Antibody Fv variants against a Prunus TF-B3 domain-containing protein

The target was a TF-B3 domain-containing protein from Prunus, possibly a single domain of it: MVDFALPEDLKMKIVELVGSNVKPTLVRDLTFCEHDFGNRLVLVLPESLSGVPINLKKKQSLTVRMIGPSLNVFDMTLSRSADGGHVLKDWNSVMQIEDFEEGDTVYLWSFKDPGDILWFVMHA

The starting Fv, its heavy (H:) and light (L:) chains each numbered sequentially, was: VH: QVQLVQSGAEVKKPGASVKVSCKAFGYTSTSQPIHWVRQAPGQGLEWVGWINPRRGKTRYAQKFQGRVTMTRDTSISTAYMELSRLRSDDTAVYYCARFPDNRNVLPFLYWGQGTMVTVSS VL: DIQMTQSPSSVSASVGDRVTIACQASQSVDNELNWYQQRPGKAPQLLIYKASSLESGVPSRFSGSGSGTDFTLTINSLQPEDFATYYCQQTATRDLTFGGGTKLEIK

Here is the predicted structure of the unmutated complex.
Amino acid sequence: MVDFALPEDLKMKIVELVGSNVKPTLVRDLTFCEHDFGNRLVLVLPESLSGVPINLKKKQSLTVRMIGPSLNVFDMTLSRSADGGHVLKDWNSVMQIEDFEEGDTVYLWSFKDPGDILWFVMHA
Amino acid sequence: QVQLVQSGAEVKKPGASVKVSCKAFGYTSTSQPIHWVRQAPGQGLEWVGWINPRRGKTRYAQKFQGRVTMTRDTSISTAYMELSRLRSDDTAVYYCARFPDNRNVLPFLYWGQGTMVTVSS
Amino acid sequence: DIQMTQSPSSVSASVGDRVTIACQASQSVDNELNWYQQRPGKAPQLLIYKASSLESGVPSRFSGSGSGTDFTLTINSLQPEDFATYYCQQTATRDLTFGGGTKLEIK
């Protein structure tokens, strides 16, 4: 699978923000349900993304960045939920700014920038 | 620095329509929603709705459904709010407002100067 | 819609006083609560976001506290420029709502 499946406007935004030496990799799809319309998004993710360990312990968190479908950039906090999944905090702002609705499906990608910051990219 | 500049005051008769504009300067992103908030004389703030300028998608407060239309012209960084079938209780100052860029928070940081709309016989 | 109730509707105070203004939501808004100051004839100005975070350039005599349904704006050592109307606002839902306002008047 080649990364040209990422929409061109998002590829251009990534180059603008962090340069062309990153390789976004598809992580998973997401379909938003009723529970996803609060201030946290619970996700099942692997223990490492794009070479960044995300096997966080209780009380550990990681600052990440996200690019939404409308090319907005969000600083976010990744942590663990009580049941062992991963959590993106301050999700309500993303939901409202990107105007996601129940039943919407997005594709989640990740990359590590030259400064070793983990990024997510979402597109419809 | 983002600045929102609105069109001038309007005097209208009941039953007419009004269209208020909100032009953004210093704007580096066209994907943030533009919100509209009104304030009748001596009264509180009331949210009217928003438009996403990139997508053209809108959301209106229930009170205004069927009477308000929000549009935009991205080529001139301008949003519009049109209110139809005006009544005397639509007399208010109408503000445009928006969230900060790239801060993942939802307060209205930027406000236009307001447009007084007076509806009188 | 989430109803936001402010109390008191008005308060008289002197320069140097400590003033508190309450805001109550009809259901939990977590920390998605903002405070604005509005001087007569002017657009509102942001003071506090996310219940307790002070906006850049706002004097440190302003503070916010609370979560869930009950929130407080506090002004320590009231100054002459603080006589204005104050509004809370929830952003937990897409149908944004404001409190009715609290007018702060000089005694």
């Amino acid at each position: 699978m080649v990364d040209f499946a990422l929409p061109e406007d998002l590829k251009m935004k990534i180059v603008e923000l962090v340069g062309s030496n990153v390789k976004p990799t598809l992580v998973r799809d997401l379909t938003f349900c009723e529970h996803d319309f609060g201030n946290r998004l619970v996700l099942v993710l692997p223990e490492s993304l794009s070479g960044v360990p995300i096997n966080l312990k209780k009380k550990q968190s990681l600052t990440v960045r996200m690019i939404g479908p409308s090319l907005n950039v969000f600083d976010m906090t990744l942590s663990r939920s009580a049941d062992g999944g991963h959590v993106l905090k301050d999700w309500n702002s993303v939901m409202q700014i990107e105007d996601f609705e129940e039943g919407d499906t997005v594709y989640l990608w990740s990359f590590k920038d030259p400064g070793d910051i983990l990024w997510f990219v979402m597109h419809a | 620095q983002v600045q929102l500049v609105q069109s001038g005051a309007e005097v209208k008769k009941p039953g007419a329509s009004v269209k208020v504009s909100c032009k953004a300067f210093g704007y580096t992103s066209t994907s943030q929603p533009i919100h509209w908030v009104r304030q009748a004389p001596g009264q509180g703030l009331e949210w009217v709705g928003w438009i996403n300028p990139r997508r053209g998608k809108t959301r209106y407060a229930q009170k205004f459904q069927g009477r308000v239309t929000m549009t935009r012209d991205t080529s001139i960084s301008t949003a519009y709010m049109e209110l139809s079938r005006l009544r005397s209780d639509d007399t208010a100052v109408y503000y445009c407002a928006r969230f900060p860029d790239n801060r993942n928070v939802l307060p209205f940081l930027y406000w236009g100067q307001g447009t007084m709309v007076t509806v009188s016989s | 819609d989430i109803q936001m109730t402010q109390s008191p509707s008005s308060v008289s105070a002197s320069v140097g006083d400590r003033v508190t203004i309450a805001c109550q939501a009809s259901q939990s808004v977590d920390n998605e609560l903002n405070w604005y100051q509005q001087r007569p004839g002017k657009a509102p100005q942001l003071l506090i976001y996310k219940a307790s975070s002070l906006e850049s350039g706002v004097p440190s005599r302003f503070s916010g506290s609370g979560s869930g349904t009950d929130f407080t704006l506090t002004i320590n050592s009231l100054q002459p420029e603080d006589f204005a109307t104050y509004y809370c606002q929830q952003t937990a839902t897409r149908d944004l709502t404001f409190g009715g306002g609290t007018k702060l008047e000089i005694k």

Every structure and every statement about binding here came from prediction, not measurement.

The first mutant was H:W50K/H:L106Y. H:Trp50 in CDR-H2 had rested against the target's Asp99, and H:Leu106 in CDR-H3 against its helical residues Asn92, Ser93, Gln96 and Ile97. The pair seemed not to matter for predicted binding, and the start remained the running best. The lysine only grazed target Met95 and Gln96, while the tyrosine stayed on the helix, gaining a hydrogen bond to Asn92 but losing Ile97. Gains and losses may have cancelled.

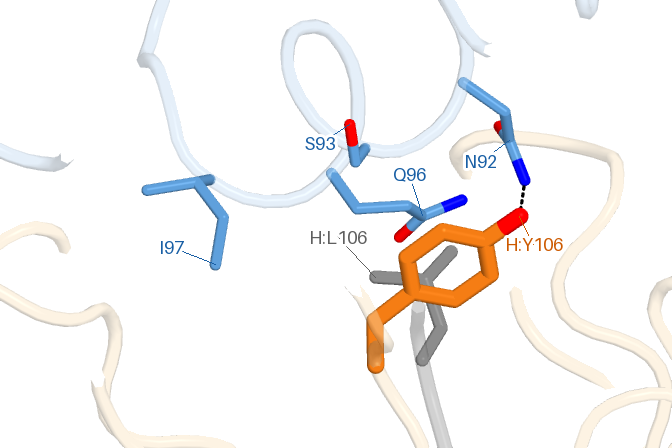
H:L106Y beside target Asn92, Ser93, Gln96 and Ile97, with the old side chain gray, the new one orange and target residues blue. Each close-up shows one of several predicted models, with close polar atoms joined by dashes; the discussion ignores those that don't recur across predictions.

H:N52V replaced a CDR-H2 asparagine that lightly brushed target Ser70 and Ile97. Relative to the running best, it made the Fv a poorer predicted binder and was dropped. Valine found no lasting contact, H:Arg54 left Ser70, and H:Phe99 left Ile97. A branched, nonpolar side chain here probably disturbed the fit of its neighbours.

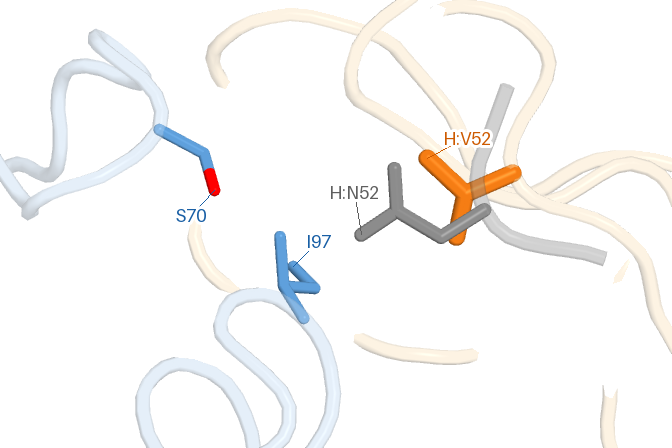
H:N52V with target Ser70 and Ile97.

H:K57R changed a CDR-H2 lysine that lay against target Asp99 and formed salt bridges with it and Glu101. The modelled grip tightened, and this mutant became the running best. Arginine hydrogen-bonded to the Asp99 backbone, leaned on Glu101 and paired with target Asp104. H:Asn52 and H:Arg55 also gained contact with Asp99, although L:Lys50 lost its salt bridge to target Asp90. The longer side chain and broad guanidinium group probably spanned this acidic patch better.

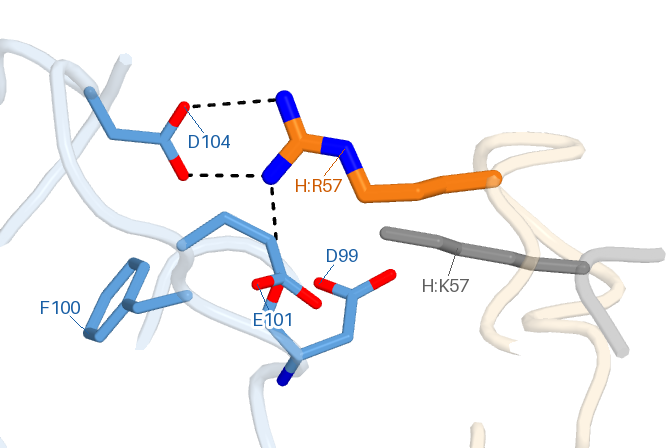
H:K57R with target Asp99, Phe100, Glu101 and Asp104.

H:R57S exchanged that arginine, with its contacts to target Asp99, Glu101 and Asp104, for a small polar residue. It seemed to make little difference to computed binding, and arginine stayed. Serine hydrogen-bonded to Asp99, while H:Arg55 took over the Asp99 backbone bond and the Asp104 salt bridge. The loop apparently could supply these interactions from either position.

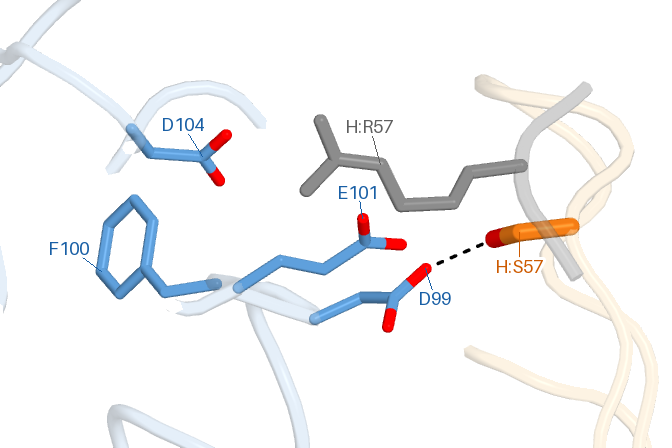
H:R57S with target Asp99, Phe100, Glu101 and Asp104.

H:R103P altered a CDR-H3 arginine that had no consistent contact with the target. Compared with the running best, the result was a better predicted binder and was carried forward. Proline settled against the target's strand residues Asn72 and Phe74, and its backbone hydrogen-bonded to target Ser93. H:Asn52 moved its hydrogen bond from target Asp99 to the Ile97 backbone. The compact ring likely suited the aromatic surface and may have held the loop in a useful shape.

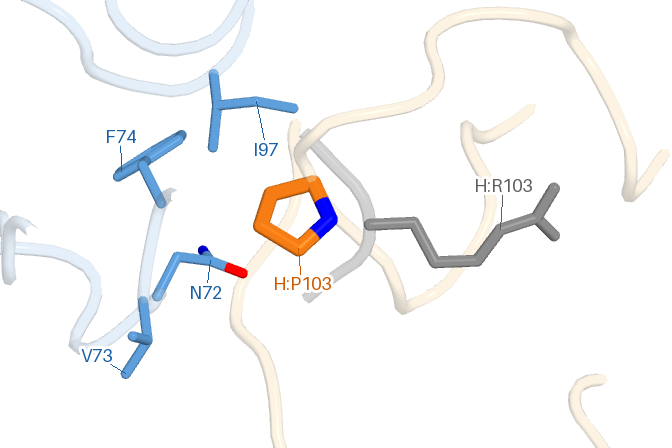
H:R103P with target Asn72, Val73, Phe74 and Ile97.

H:P103Y put tyrosine in place of the proline that touched target Asn72, Phe74 and Ser93. The predicted grip loosened, so proline was kept. Tyrosine preserved those contacts and even added a hydrogen bond to Asn72, but H:Thr30 lost touch with Asn72 and the CDR-H2 contacts rearranged. The local contacts did not explain the decline, which suggested that proline's size or rigidity was what counted.

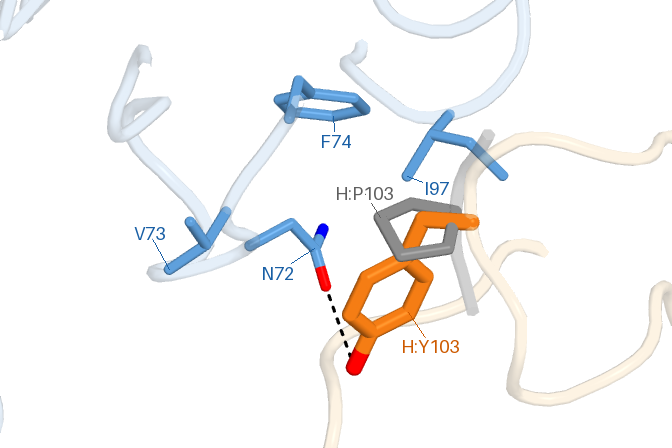
H:P103Y with target Asn72, Val73, Phe74 and Ile97.

L:V29I enlarged a CDR-L1 valine that made no stable target contact. It seemed to have no bearing on predicted binding and was not kept. Isoleucine did not engage the target either, as might be expected of a conservative change outside the contact surface.

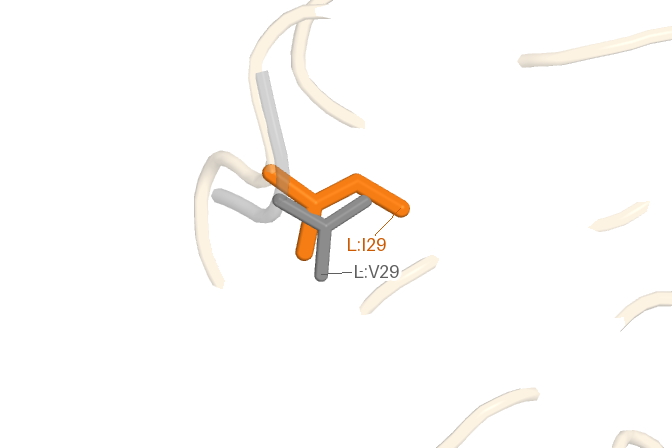
L:V29I, with no target residue close enough to draw.

L:R94L replaced a CDR-L3 arginine that lay against target Phe37 and Met95 and formed salt bridges with Glu101 and Glu102. The mutant was predicted to bind about as well as the running best, which stood. Leucine gave up the salt bridges but kept Phe37 and Met95 and added target Gln96, while H:Arg57 picked up a salt bridge to Glu101. Nonpolar contact may have been enough here, given a nearby arginine to meet the charge.

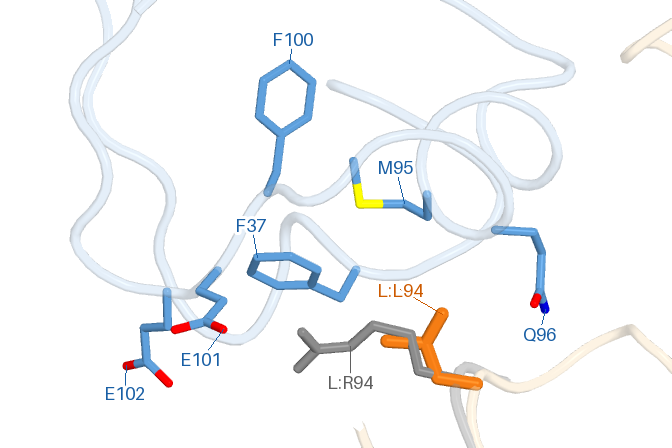
L:R94L with target Phe37, Met95, Gln96, Phe100, Glu101 and Glu102.

In H:R54K/L:D30K, the CDR-H2 arginine had touched target Pro69 and hydrogen-bonded to its backbone, while the CDR-L1 aspartate had just reached target Asn39. The modelled grip stayed as it was, and neither mutation was retained. H:Lys54 kept the Pro69 interactions, met target Asp99 and formed a salt bridge with target Asp9. L:Lys30 bonded to the Asn39 backbone. These added contacts brought no evident benefit, perhaps because flexible charged groups are about as well satisfied by water.

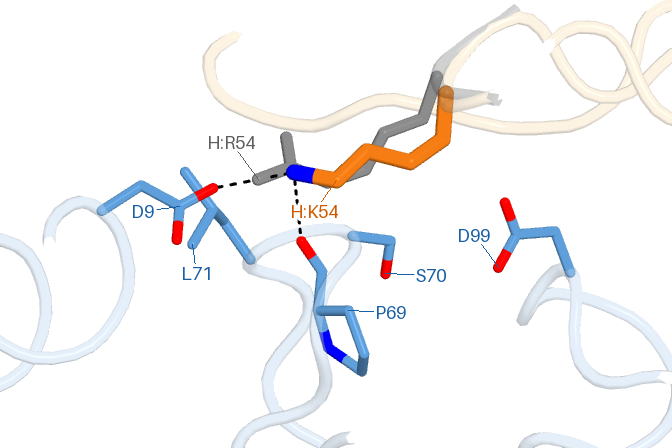
H:R54K with target Asp9, Pro69, Ser70, Leu71 and Asp99.

H:F99N/L:E32T changed a CDR-H3 phenylalanine resting on target Ile97 and a CDR-L1 glutamate hydrogen-bonded to target Asn92. The pair seemed to hurt predicted binding and was discarded. Both shorter side chains only skimmed their former partners, and H:Pro103 lost its backbone bond to target Ser93 while gaining contact with Ile97. Reduced nonpolar cover, the missing hydrogen bonds or both could have been responsible.

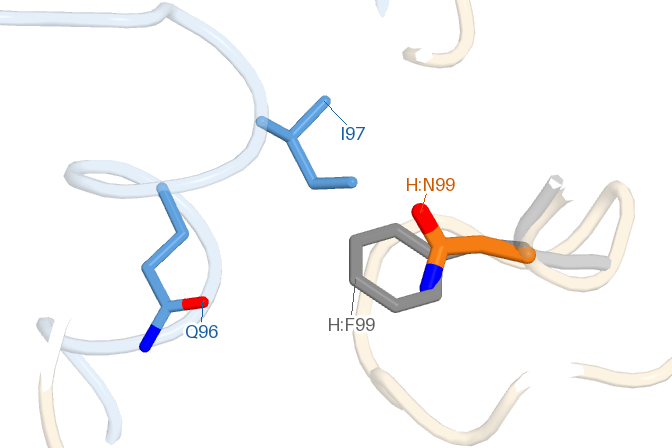
H:F99N with target Gln96 and Ile97.

H:P107A replaced a CDR-H3 proline that had no persistent target contact. It gave a predicted binder equivalent to the running best and was not adopted. Alanine also stayed off the target. Elsewhere, H:Gln32 took the place of H:Phe99 against target Ile97, and H:Asn104 lost its bond to the backbone of target Asp75. The loop apparently tolerated some adjustment at this position.

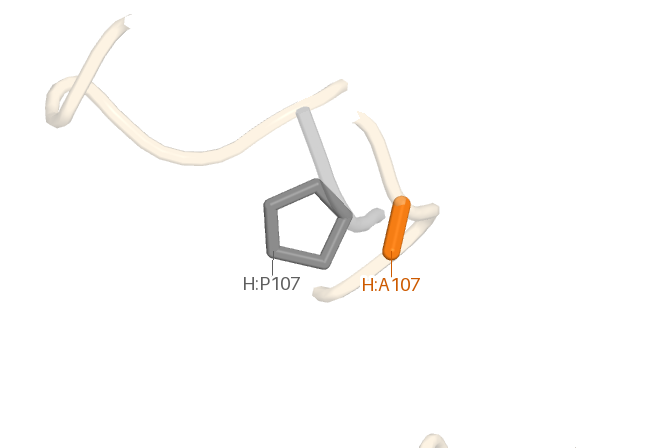
H:P107A, with no target residue near enough to show.

H:T30V/H:R54A altered a CDR-H1 threonine lying against target Asn72 and the arginine that held target Pro69. The computed grip was essentially unchanged, and the running best stood. Valine kept the Asn72 contact, whereas alanine lost Pro69 and only brushed target Asp99. Neither the threonine hydroxyl nor the long basic side chain appeared essential.

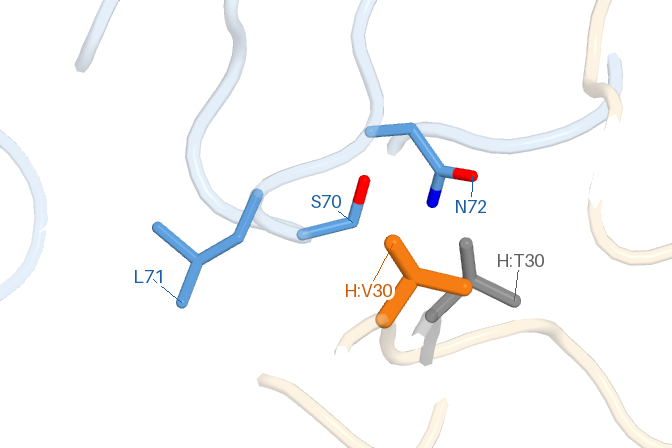
H:T30V with target Ser70, Leu71 and Asn72.

In H:N52H/L:L96T, the asparagine had hydrogen-bonded to the backbone of target Ile97 and touched Asp99, while the CDR-L3 leucine had grazed target Gln96. The pair seemed to help predicted binding, and both mutations entered the running best. Histidine kept the asparagine's contacts, added a hydrogen bond to target Ser70 and lay against Glu98. H:Gln32 and H:Phe99 gained contacts on the target helix, while L:Thr96 made no lasting contact. A polar ring bridging Ser70 and Ile97 was a plausible cause, but neither mutation was tested alone.

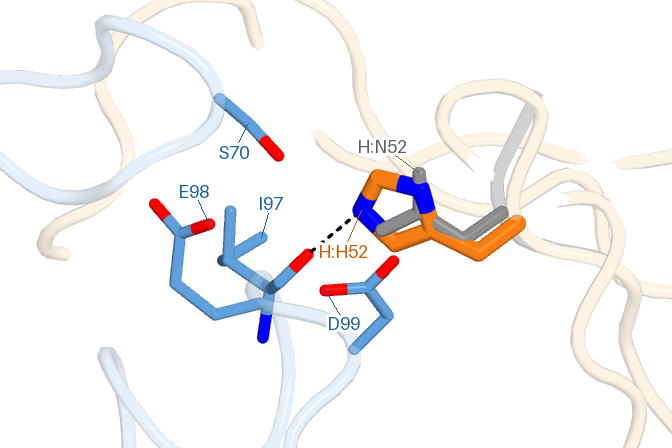
H:N52H with target Ser70, Ile97, Glu98 and Asp99.

H:H52N/L:E32D reverted the histidine that touched target Ser70, Ile97, Glu98 and Asp99, and shortened the glutamate bonded to target Asn92. Relative to the running best, the Fv became a far poorer predicted binder, and the mutant was dropped. Asparagine bonded to Asp99 and the Ile97 backbone but lost Ser70 and Glu98, and aspartate scarcely reached Asn92. Losing reach at both sites probably contributed, though their shares could not be separated.

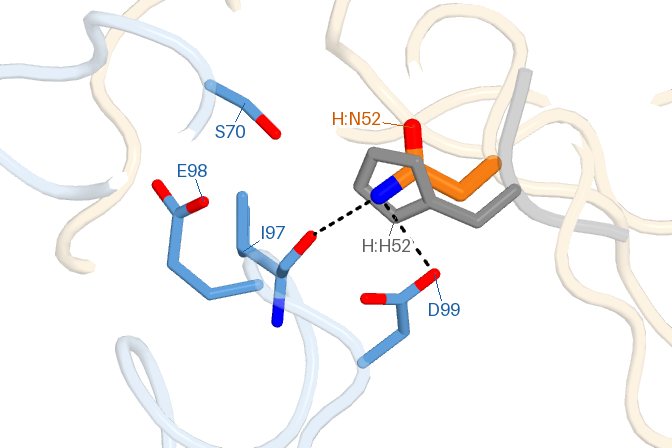
H:H52N with target Ser70, Ile97, Glu98 and Asp99.

The best design overall carried H:N52H/H:K57R/H:R103P/L:L96T and was predicted to bind far better than the start, with a confidently modelled interface: VH: QVQLVQSGAEVKKPGASVKVSCKAFGYTSTSQPIHWVRQAPGQGLEWVGWIHPRRGRTRYAQKFQGRVTMTRDTSISTAYMELSRLRSDDTAVYYCARFPDNPNVLPFLYWGQGTMVTVSS VL: DIQMTQSPSSVSASVGDRVTIACQASQSVDNELNWYQQRPGKAPQLLIYKASSLESGVPSRFSGSGSGTDFTLTINSLQPEDFATYYCQQTATRDTTFGGGTKLEIK

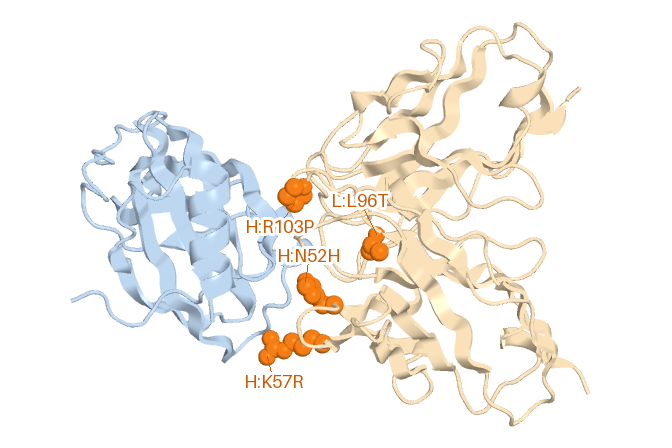
The whole final complex, with the target pale blue, the binder pale orange and the side chains that differ from the start as orange spheres.

The predictions favored a binder that covered the target's helix from Asn92 to Ile97 and reached the surfaces on either side. On the helix, the best design placed nonpolar H:Phe99 and H:Leu106 against Gln96 and Ile97, bonded L:Glu32 to Asn92, and added backbone hydrogen bonds from L:Thr91 and L:Thr93. Against the target's strand at Asn72 and Phe74, compact H:Pro103 was preferred to arginine or tyrosine. Between target Ser70 and Ile97, the favored side chain was the hydrogen-bonding ring of H:His52, seen only alongside L:Thr96. The target's acidic stretch from Asp99 to Asp104 appeared to want a CDR-H2 arginine reaching Asp104, whether H:Arg57 or H:Arg55.

The predictions argued against valine at H:52, tyrosine at H:103, and shortening L:Glu32 together with either H:Phe99 or H:His52. Mutants involving H:30, H:54, H:107, L:29, L:30 and L:94 left predicted binding about the same, and an extra hydrogen bond or salt bridge was not by itself a sign of a better design.